Client: What is the target, and where does the binder sit?

Consultant: It is a PemK/MazF family toxin from a type II toxin-antitoxin system of Runella. The binder, an antibody Fv, covers a site made of strands, loops and a little helix. All structures and binding changes here are computed, and none is confirmed by measurement.

Client: The target sequence is: MKVNQRDVVFVHFHLPNGQFKPHPAVVISTNDLYEAEGIYYAVMLSTKQHNPDFMVTLVPNDFNYPTDTTSYAKCQLIIQLNDYDIIKRFGSIKAESLKLIIDKINEVVFGQG

The starting design is: VH: EVQLVESGGGLVKPGGSLKLSCAASGFTFSDYAMSWVRQTPEKRLEWVATIDQDGKYKYYPDSVKGRFTISRDNAKNSLYLQMSSLRSEDTAMYYCARRPDDNGLIQLLYYWGQGTSVTVSS VL: EIVLTQSPALMAASPGEKVTITCSVSLSVSEVWLFWYQQKSETSPKPWIYGASDLVSGVPVRFSGSGSGTSYSLTISSMEAEDAATYYCQQSNSRPRTFGGGTKLEIK

In silico complex, binder last:
């Protein structure tokens, strides 16, 4: 299914053992990348804060749909997806929240290059 | 096995107060947002309150806002509903409910308790 | 607040008949936030369908859900006696979360 930047999605996530498990994620890549290459990049979401220094907190007000759960964007866990990996779309995060995620990725994944 | 057991219902006069409890077992209570839903004598279902897993965010419809307070004690695996300024239209069966998982995307109310009855009458 | 209107409020069906229950929504909602519950007498509601069309585990395959925007339906392809119950639709697209008034389905 086709989705846009900032969309909150349920995805097929392939485990190293060859199994996969449906998992929540946020699309961070631009729509232009999808139009050009047919791919998305996304960060995985969790309700547990395992590695706080690599995560961005998303409170219910960061979503454009009513949720009652605090979520954590795992900026250390960036995955590549295509249309077939996306099971369902639930809504989106605010643009301000995306900026925090992108800034965290720049800080903890890329750094000075 | 997930179990939710409501208690604290009863007969109260209009303007009175009542505190409902929901005892949770069979899951890690502190991982889940929790809700109260009521069913009127006319069999209408109404959402009453929701509280997030940490007790930081609480949501109410206008019909109960300012009169009802949802709270939780994660150490006791317990959910509460403090009701004040009760009215005859608050007469209902009160259920506590939980979603199927903790990921925040499937907002179906999957597990329901058996309910506790509240009657507001003079 | 989003109002859900169910139709009919009451109906009866013979074993083997096709049953369709409708849920009209006062403002367009995303189908992922449209749910159905089944309730039998003296029991709490049971989860039945989520995301407008996805069956909850254990729900017989004779049930299906469909719809989008402002119009949703629950269908039983062949009525069975155990399907006699009240069915409620519910939306979580916007606060407050709201339920339909219910459709009581009886067996003839």
């Amino acid at each position: 299914m086709k989705v846009n930047q900032r969309d909150v999605v349920f995805v097929h996530f392939h485990l190293p053992n060859g199994q996969f498990k449906p998992h929540p994620a946020v699309v961070i890549s631009t729509n232009d990348l999808y139009e050009a290459e047919g791919i998305y990049y996304a960060v995985m979401l969790s309700t547990k804060q395992h590695n706080p220094d690599f995560m961005v907190t998303l409170v219910p007000n960061d979503f454009n749909y009513p949720t009652d759960t605090t979520s954590y964007a795992k900026c250390q866990l960036i995955i590549q997806l295509n249309d077939y990996d996306i099971i369902k779309r639930f809504g989106s995060i605010k643009a301000e929240s995306l900026k925090l995620i992108i800034d965290k990725i720049n800080e903890v994944v890329f750094g000075q290059g | 096995e997930v179990q939710l057991v409501e208690s604290g219902g009863g007969l109260v006069k209009p303007g009175g107060s009542l505190k409902l409890s929901c005892a949770a077992s069979g899951f890690t209570f502190s991982d889940y947002a929790m809700s109260w839903v009521r069913q009127t004598p006319e069999k209408r279902l109404e959402w009453v309150a929701t509280i997030d897993q940490d007790g930081k965010y609480k949501y109410y419809p206008d019909s109960v806002k300012g009169r009802f307070t949802i709270s939780r004690d994660n150490a006791k695996n317990s959910l509460y509903l403090q009701m004040s300024s009760l009215r005859s239209e608050d007469t209902a069966m009160y259920y506590c409910a939980r979603r199927p998982d903790d990921n925040g995307l499937i907002q179906l109310l999957y597990y329901w308790g058996q309910g506790t009855s509240v009657t507001v009458s003079s | 607040e989003i109002v859900l209107t169910q139709s009919p409020a009451l109906m009866a069906a013979s074993p083997g008949e096709k049953v369709t229950i409708t849920c009209s929504v006062s403002l367009s909602v995303s189908e992922v936030w449209l749910f159905w519950y089944q309730q039998k007498s003296e029991t709490s509601p049971k989860p039945w369908i989520y995301g407008a069309s996805d069956l909850v585990s254990g729900v017989p395959v004779r049930f299906s859900g469909s719809g989008s925007g402002t119009s949703y339906s629950l269908t039983i392809s062949s009525m069975e006696a155990e399907d006699a119950a009240t069915y409620y639709c519910q939306q979580s697209n916007s606060r407050p979360r709201t339920f339909g008034g219910g459709t009581k389905l009886e067996i003839k």

I number each chain sequentially, with H: for heavy, L: for light and no prefix for the target. The best design so far is the reference. Is H:R99L tolerated without loss of affinity?

Consultant: Yes, predicted affinity is about unchanged. In CDR-H3, H:R99 forms a salt bridge with D68 and a hydrogen bond to T69, while leucine makes no lasting contact. New hydrogen bonds from H:D54 to Y72 and from H:N103 to the S46 backbone may compensate. The starting design remains the reference.

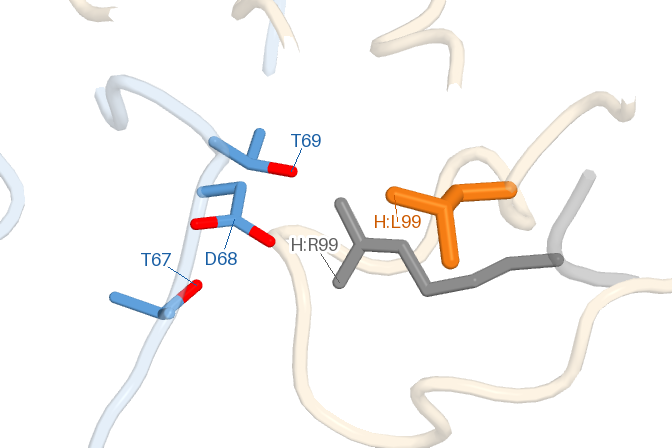
H:R99L near T67, D68 and T69, with the old side chain gray, the new one orange and target residues blue. Each close-up shows one of several predicted models, with close polar atoms joined by dashes; the text counts only contacts that most of the models share.

Client: Does L:N93M/L:S94G bring about stronger binding than the reference?

Consultant: No, modelled binding matches it, and neither change is kept. Both CDR-L3 positions only graze P66, before and after, so their side chains probably contribute little.

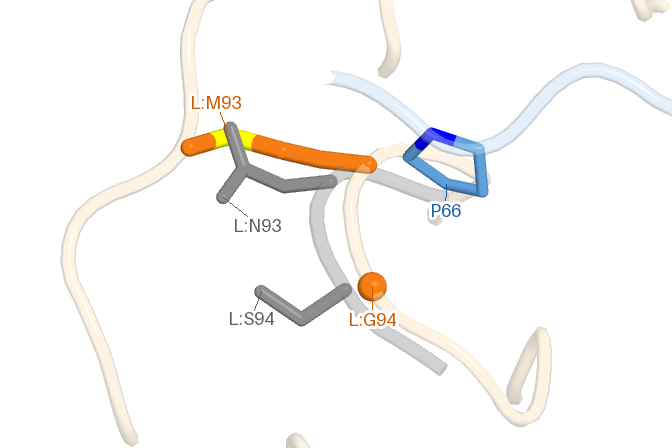
L:N93M/L:S94G beside P66.

Client: My colleague thinks H:D52E/H:Y59L binds more poorly than the reference. Is that true?

Consultant: Yes, it is predicted to bind far more poorly. Both CDR-H2 residues gain contact: the longer glutamate reaches T69 and hydrogen-bonds to T70, and leucine rests against D68. However, H:Q53 loses its bond to the T70 backbone, H:Y57 leaves P60, and the salt bridge between H:R99 and D68 breaks. The new contacts seem to come at the cost of the surrounding fit, though I cannot blame either change alone.

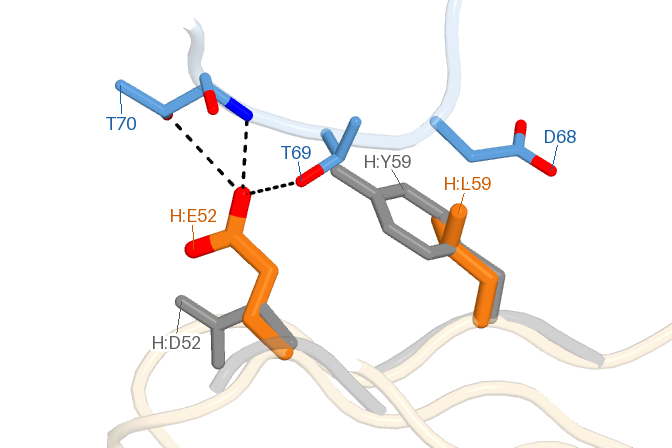
H:D52E/H:Y59L near D68, T69 and T70, with the old binder laid onto the new pose.

Client: Is H:D31K/L:V32L expected to keep, gain or lose binding?

Consultant: It is likely to lose binding. In CDR-H1, lysine replaces a salt bridge to K48 with a like charge beside it. In CDR-L1, the larger leucine lies against K88, whereas valine meets F90. CDR-H3 also loses hydrogen bonds to T47 and P66. Charge repulsion and poorer hydrophobic packing are both plausible causes.

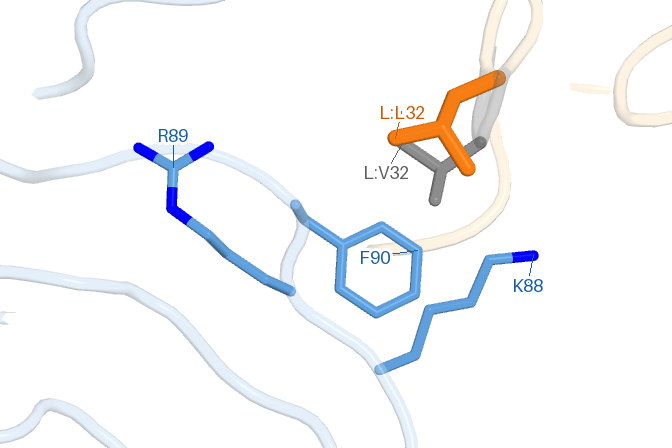
L:V32L with K88, R89 and F90.

Client: I need a binder at least as good as the reference. Does H:N103H clear that bar?

Consultant: Yes, it is predicted to match the reference, without replacing it. This CDR-H3 asparagine lies against F10 and P24. Histidine keeps P24 and trades F10 for S46 and T47, apparently an even exchange.

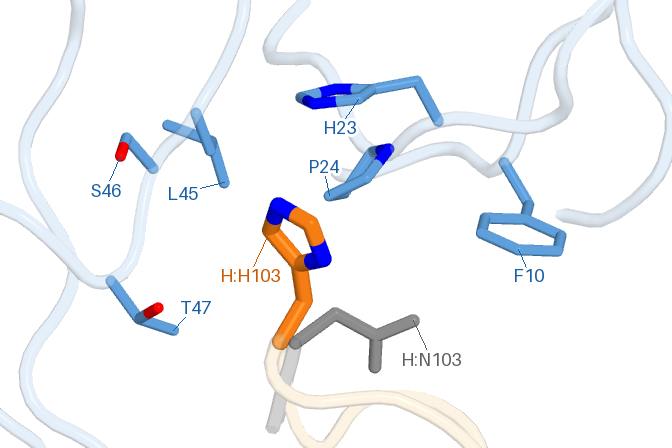
H:N103H among F10, H23, P24, L45, S46 and T47.

Client: Is L:R95Y tolerated?

Consultant: Yes, with computed affinity about the same. Tyrosine preserves this CDR-L3 residue's packing on P66 but loses the hydrogen bond to the T67 backbone, while H:Y59 settles against P60. The arginine's charge seems dispensable in this setting. The reference stands.

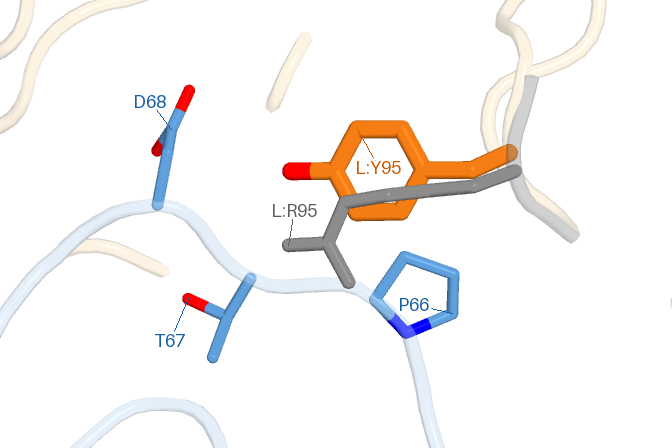
L:R95Y beside P66, T67 and D68.

Client: Does H:Y57W/L:S92D give stronger binding?

Consultant: No, predicted binding is level, so the reference stays. Tryptophan covers V59 and P60 as tyrosine does and extends to N61. Aspartate in CDR-L3, like serine, hardly reaches P66. H:Q107 gains contacts with T67 and D68, but the H:D31 salt bridge to K48 and the H:D102 bond to T47 disappear, so gains and losses may cancel.

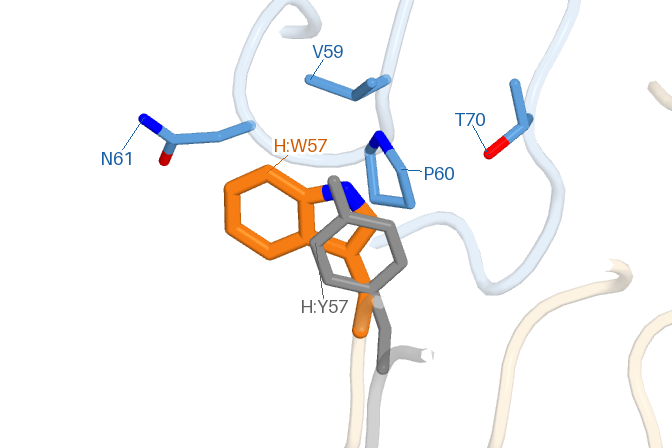
H:Y57W with V59, P60, N61 and T70.

Client: My colleague expects H:D52N to bind more poorly. What is your opinion?

Consultant: It is predicted to bind more strongly, and becomes the reference. The aspartate only brushes D68 and T70, whereas asparagine hydrogen-bonds to T70. The amide is nearly the same size, can donate a hydrogen bond, and removes a negative charge near D68. That plausibly outweighs losing the H:D31 salt bridge to K48 and the H:D102 bond to T47.

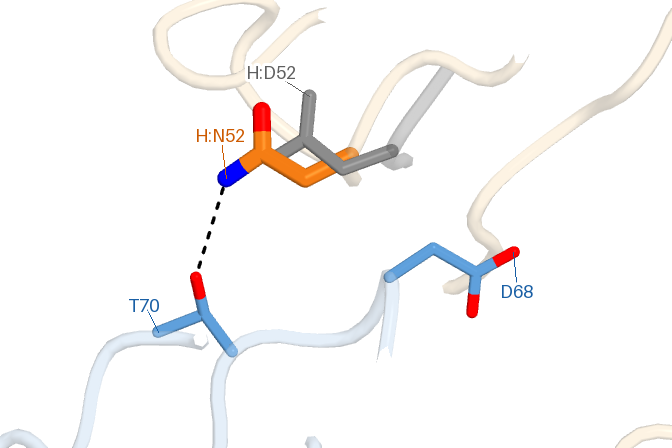
H:D52N beside D68 and T70.

Client: Should H:T50A/H:D101G keep, gain or lose binding?

Consultant: It is likely to gain, and both changes join H:D52N in the reference. Alanine in CDR-H2 still meets D68, and H:Y59 now packs there too, perhaps using the freed space. In CDR-H3, an aspartate without stable contact becomes a glycine that skims T47, and H:N103 settles on F10. Added loop flexibility may help, but this mutant cannot separate the two effects.

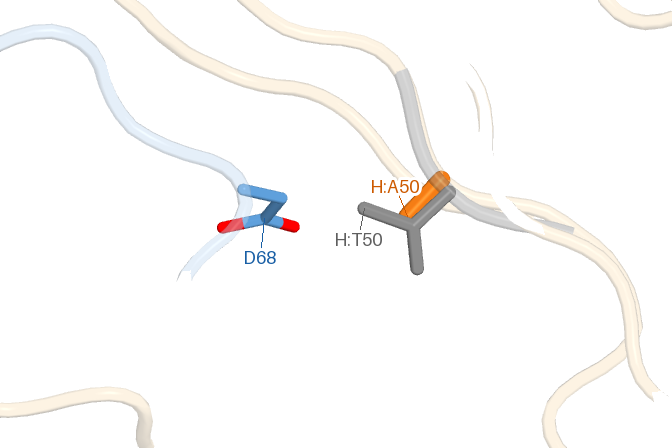
H:T50A next to D68.

Client: Is L:R95Y/L:R97Y at least as good as that reference?

Consultant: No, its predicted binding falls short. L:Y95 retains the contacts with P66 and the T67 backbone, but L:Y97 gives up a salt bridge to D68 and only skirts that loop. H:R99 also loses its bond to T69. Since L:R95Y alone is neutral in the starting design, I suspect L:R97Y, or the removal of both positive charges near D68.

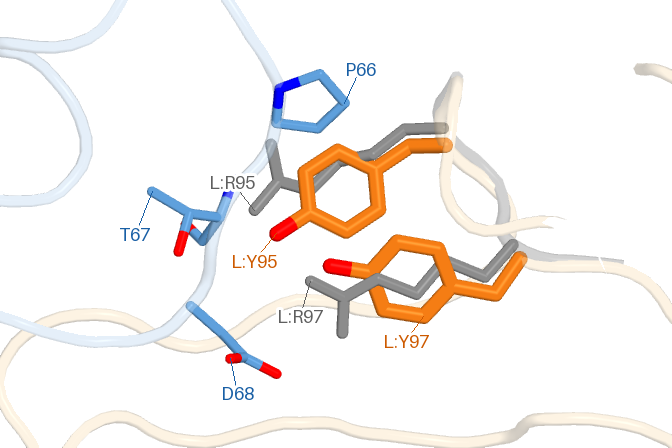
L:R95Y/L:R97Y facing P66, T67 and D68.

Client: Can the binder take H:D102Y/L:D54Q without losing affinity?

Consultant: No, the prediction is a loss. H:D102 lies against K48, while tyrosine leaves it and scarcely reaches F10. In CDR-L2, glutamine abandons the salt bridge to K88. Each change removes an acid from beside a target lysine, so either could be responsible, even though H:D31 regains its salt bridge to K48.

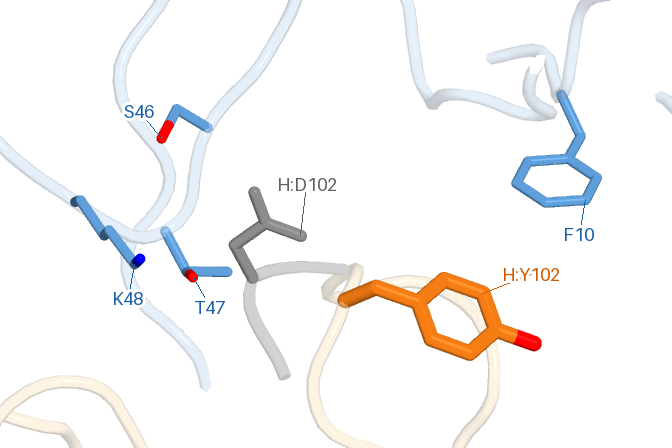
H:D102Y with F10, S46, T47 and K48.

Client: Does H:D31S/H:Y57S strengthen binding?

Consultant: No, modelled binding weakens. H:S31 still touches K48, though without a complementary charge. H:S57 keeps P60 but loses V59, and H:Y59 comes away from D68. Losing the aromatic cover over V59 is a reasonable explanation, but the two changes are not tested apart.

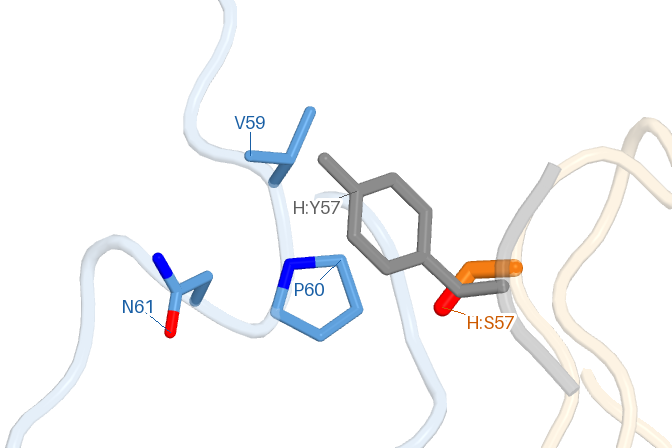
H:Y57S near V59, P60 and N61.

Client: My colleague believes H:A50T/H:N103H binds more poorly than the reference. Do you agree?

Consultant: Yes, the prediction supports your colleague. The restored threonine still contacts D68, but H:A33 no longer does, and histidine holds F10 while losing P24. As H:N103H alone is neutral in the starting design, this hints that the smaller alanine fits better beside D68.

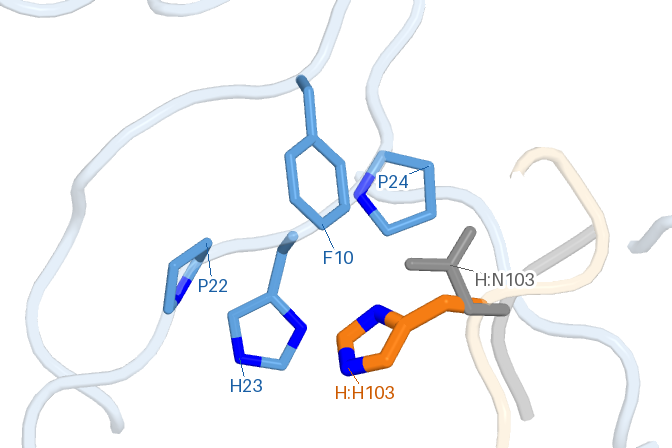
H:N103H with F10, P22, H23 and P24.

Client: Would H:D102P keep, gain or lose binding?

Consultant: It is likely to lose binding. Proline rests on T47 instead of K48, and contacts shift elsewhere: H:Y57 trades V59 for D68, and H:Y59 leaves D68. Proline removes a charge suited to K48 and restricts the CDR-H3 backbone, and either might account for the loss.

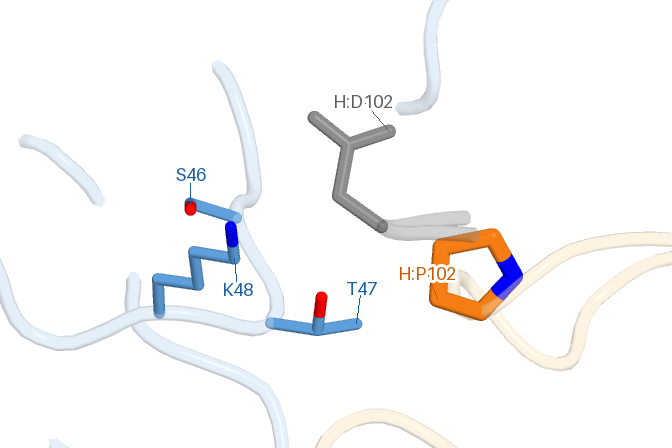
H:D102P beside S46, T47 and K48.

Client: Does H:N103H/L:W33Y at least equal the reference?

Consultant: Yes, it is computed to be about equal, and the reference is unchanged. Histidine withdraws from F10 and P24 and only brushes P22. In CDR-L1, tyrosine loses tryptophan's contact with Y65 but stays on F90 and hydrogen-bonds to its backbone, which may offset the lost packing.

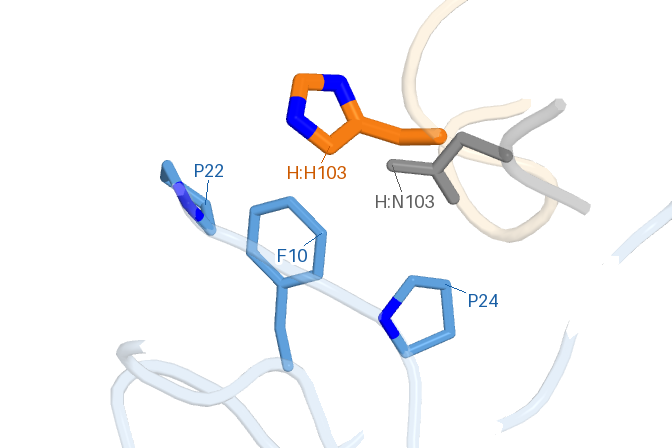
H:N103H near F10, P22 and P24.

Client: Is H:Y57R/H:L105Y tolerated?

Consultant: No, predicted affinity falls sharply. Arginine still lies across V59 and P60. In CDR-H3, however, H:L105 fills a hydrophobic patch of V8, F10, P24 and F90. Tyrosine keeps only P24 of these, turning toward L45 and hydrogen-bonding to S71. I infer that it is too large or polar for the patch, although the arginine may share the blame. New salt bridges to K21 and K48 do not make up the loss.

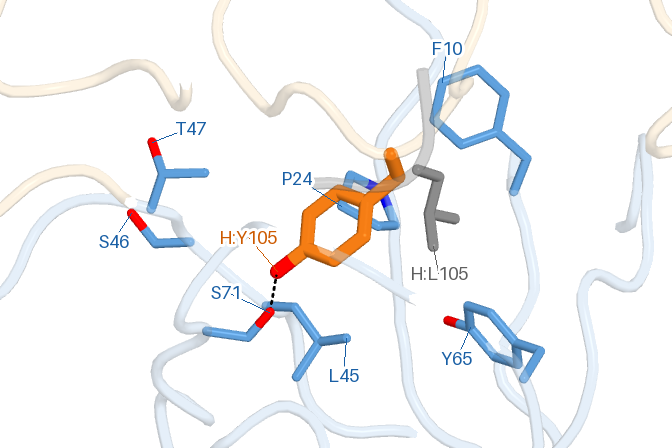
H:L105Y among F10, P24, L45, S46, T47, Y65 and S71.

Client: Does L:W33F/L:S92F bind more strongly than the reference?

Consultant: Yes, stronger binding is predicted, and both changes are kept. L:F33 preserves the packing on Y65 and F90 with a smaller ring. L:F92 lies against P66 and D68, where serine only grazes P66, and H:Q107 moves its hydrogen bond from the P66 backbone to T67. The added surface at L:F92 is an attractive explanation, but neither change is isolated.

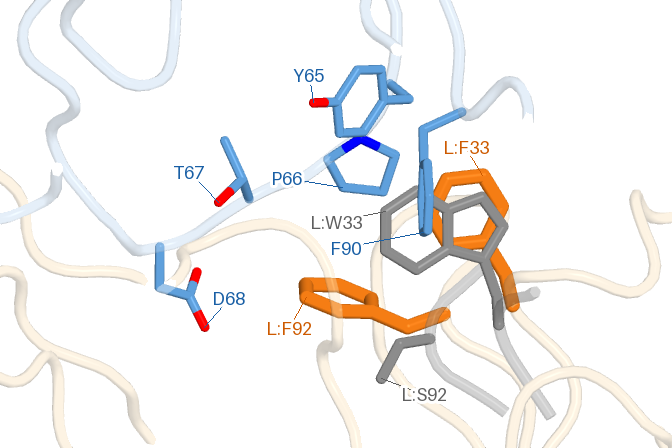
L:W33F/L:S92F with Y65, P66, T67, D68 and F90.

Client: Which design is best overall?

Consultant: That one, carrying H:T50A/H:D52N/H:D101G and L:W33F/L:S92F. It is predicted to bind far better than the starting design, with a confidently modelled interface.

Its sequence is: VH: EVQLVESGGGLVKPGGSLKLSCAASGFTFSDYAMSWVRQTPEKRLEWVAAINQDGKYKYYPDSVKGRFTISRDNAKNSLYLQMSSLRSEDTAMYYCARRPGDNGLIQLLYYWGQGTSVTVSS VL: EIVLTQSPALMAASPGEKVTITCSVSLSVSEVFLFWYQQKSETSPKPWIYGASDLVSGVPVRFSGSGSGTSYSLTISSMEAEDAATYYCQQFNSRPRTFGGGTKLEIK

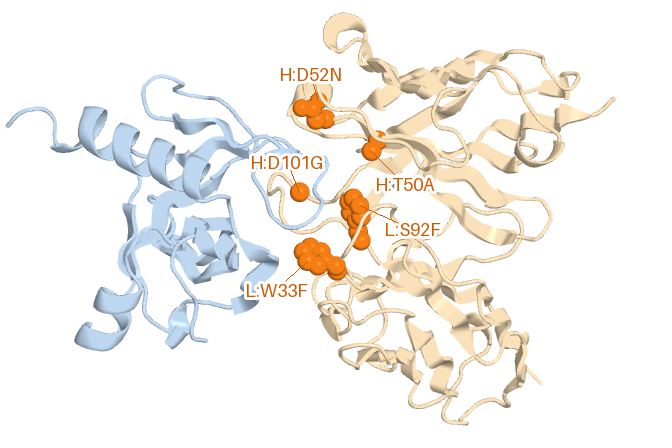
The final complex, with the target pale blue, the binder pale orange and side chains that differ from the start as orange spheres.

Client: What does this target want from a binder?

Consultant: The predictions favor hydrophobic cover for its nonpolar surfaces: leucine at H:105 on V8, F10, P24 and F90, an aromatic ring at L:33 on Y65 and F90, and another at H:57 over V59 and P60.

Along the loop from P66 to T70, they favor asparagine at H:52 and glutamine at H:53 bonding to T70, a small residue at H:50, and phenylalanine at L:92, though the last two appear in improved mutants only alongside other changes. Positive charge near D68 seems useful, but its source can vary: in the final design L:R95 supplies the salt bridge. Aspartate at H:102 suits K48, while H:103, L:93 and L:94 appear more forgiving.

They disfavor proline at H:102 and, judging from paired changes, tyrosine at H:105, serine at H:57, glutamate at H:52 with leucine at H:59, lysine facing K48, and stripping away the acids near K48 and K88 or both light-chain arginines near D68. A new contact seems worth having only if the surrounding fit survives.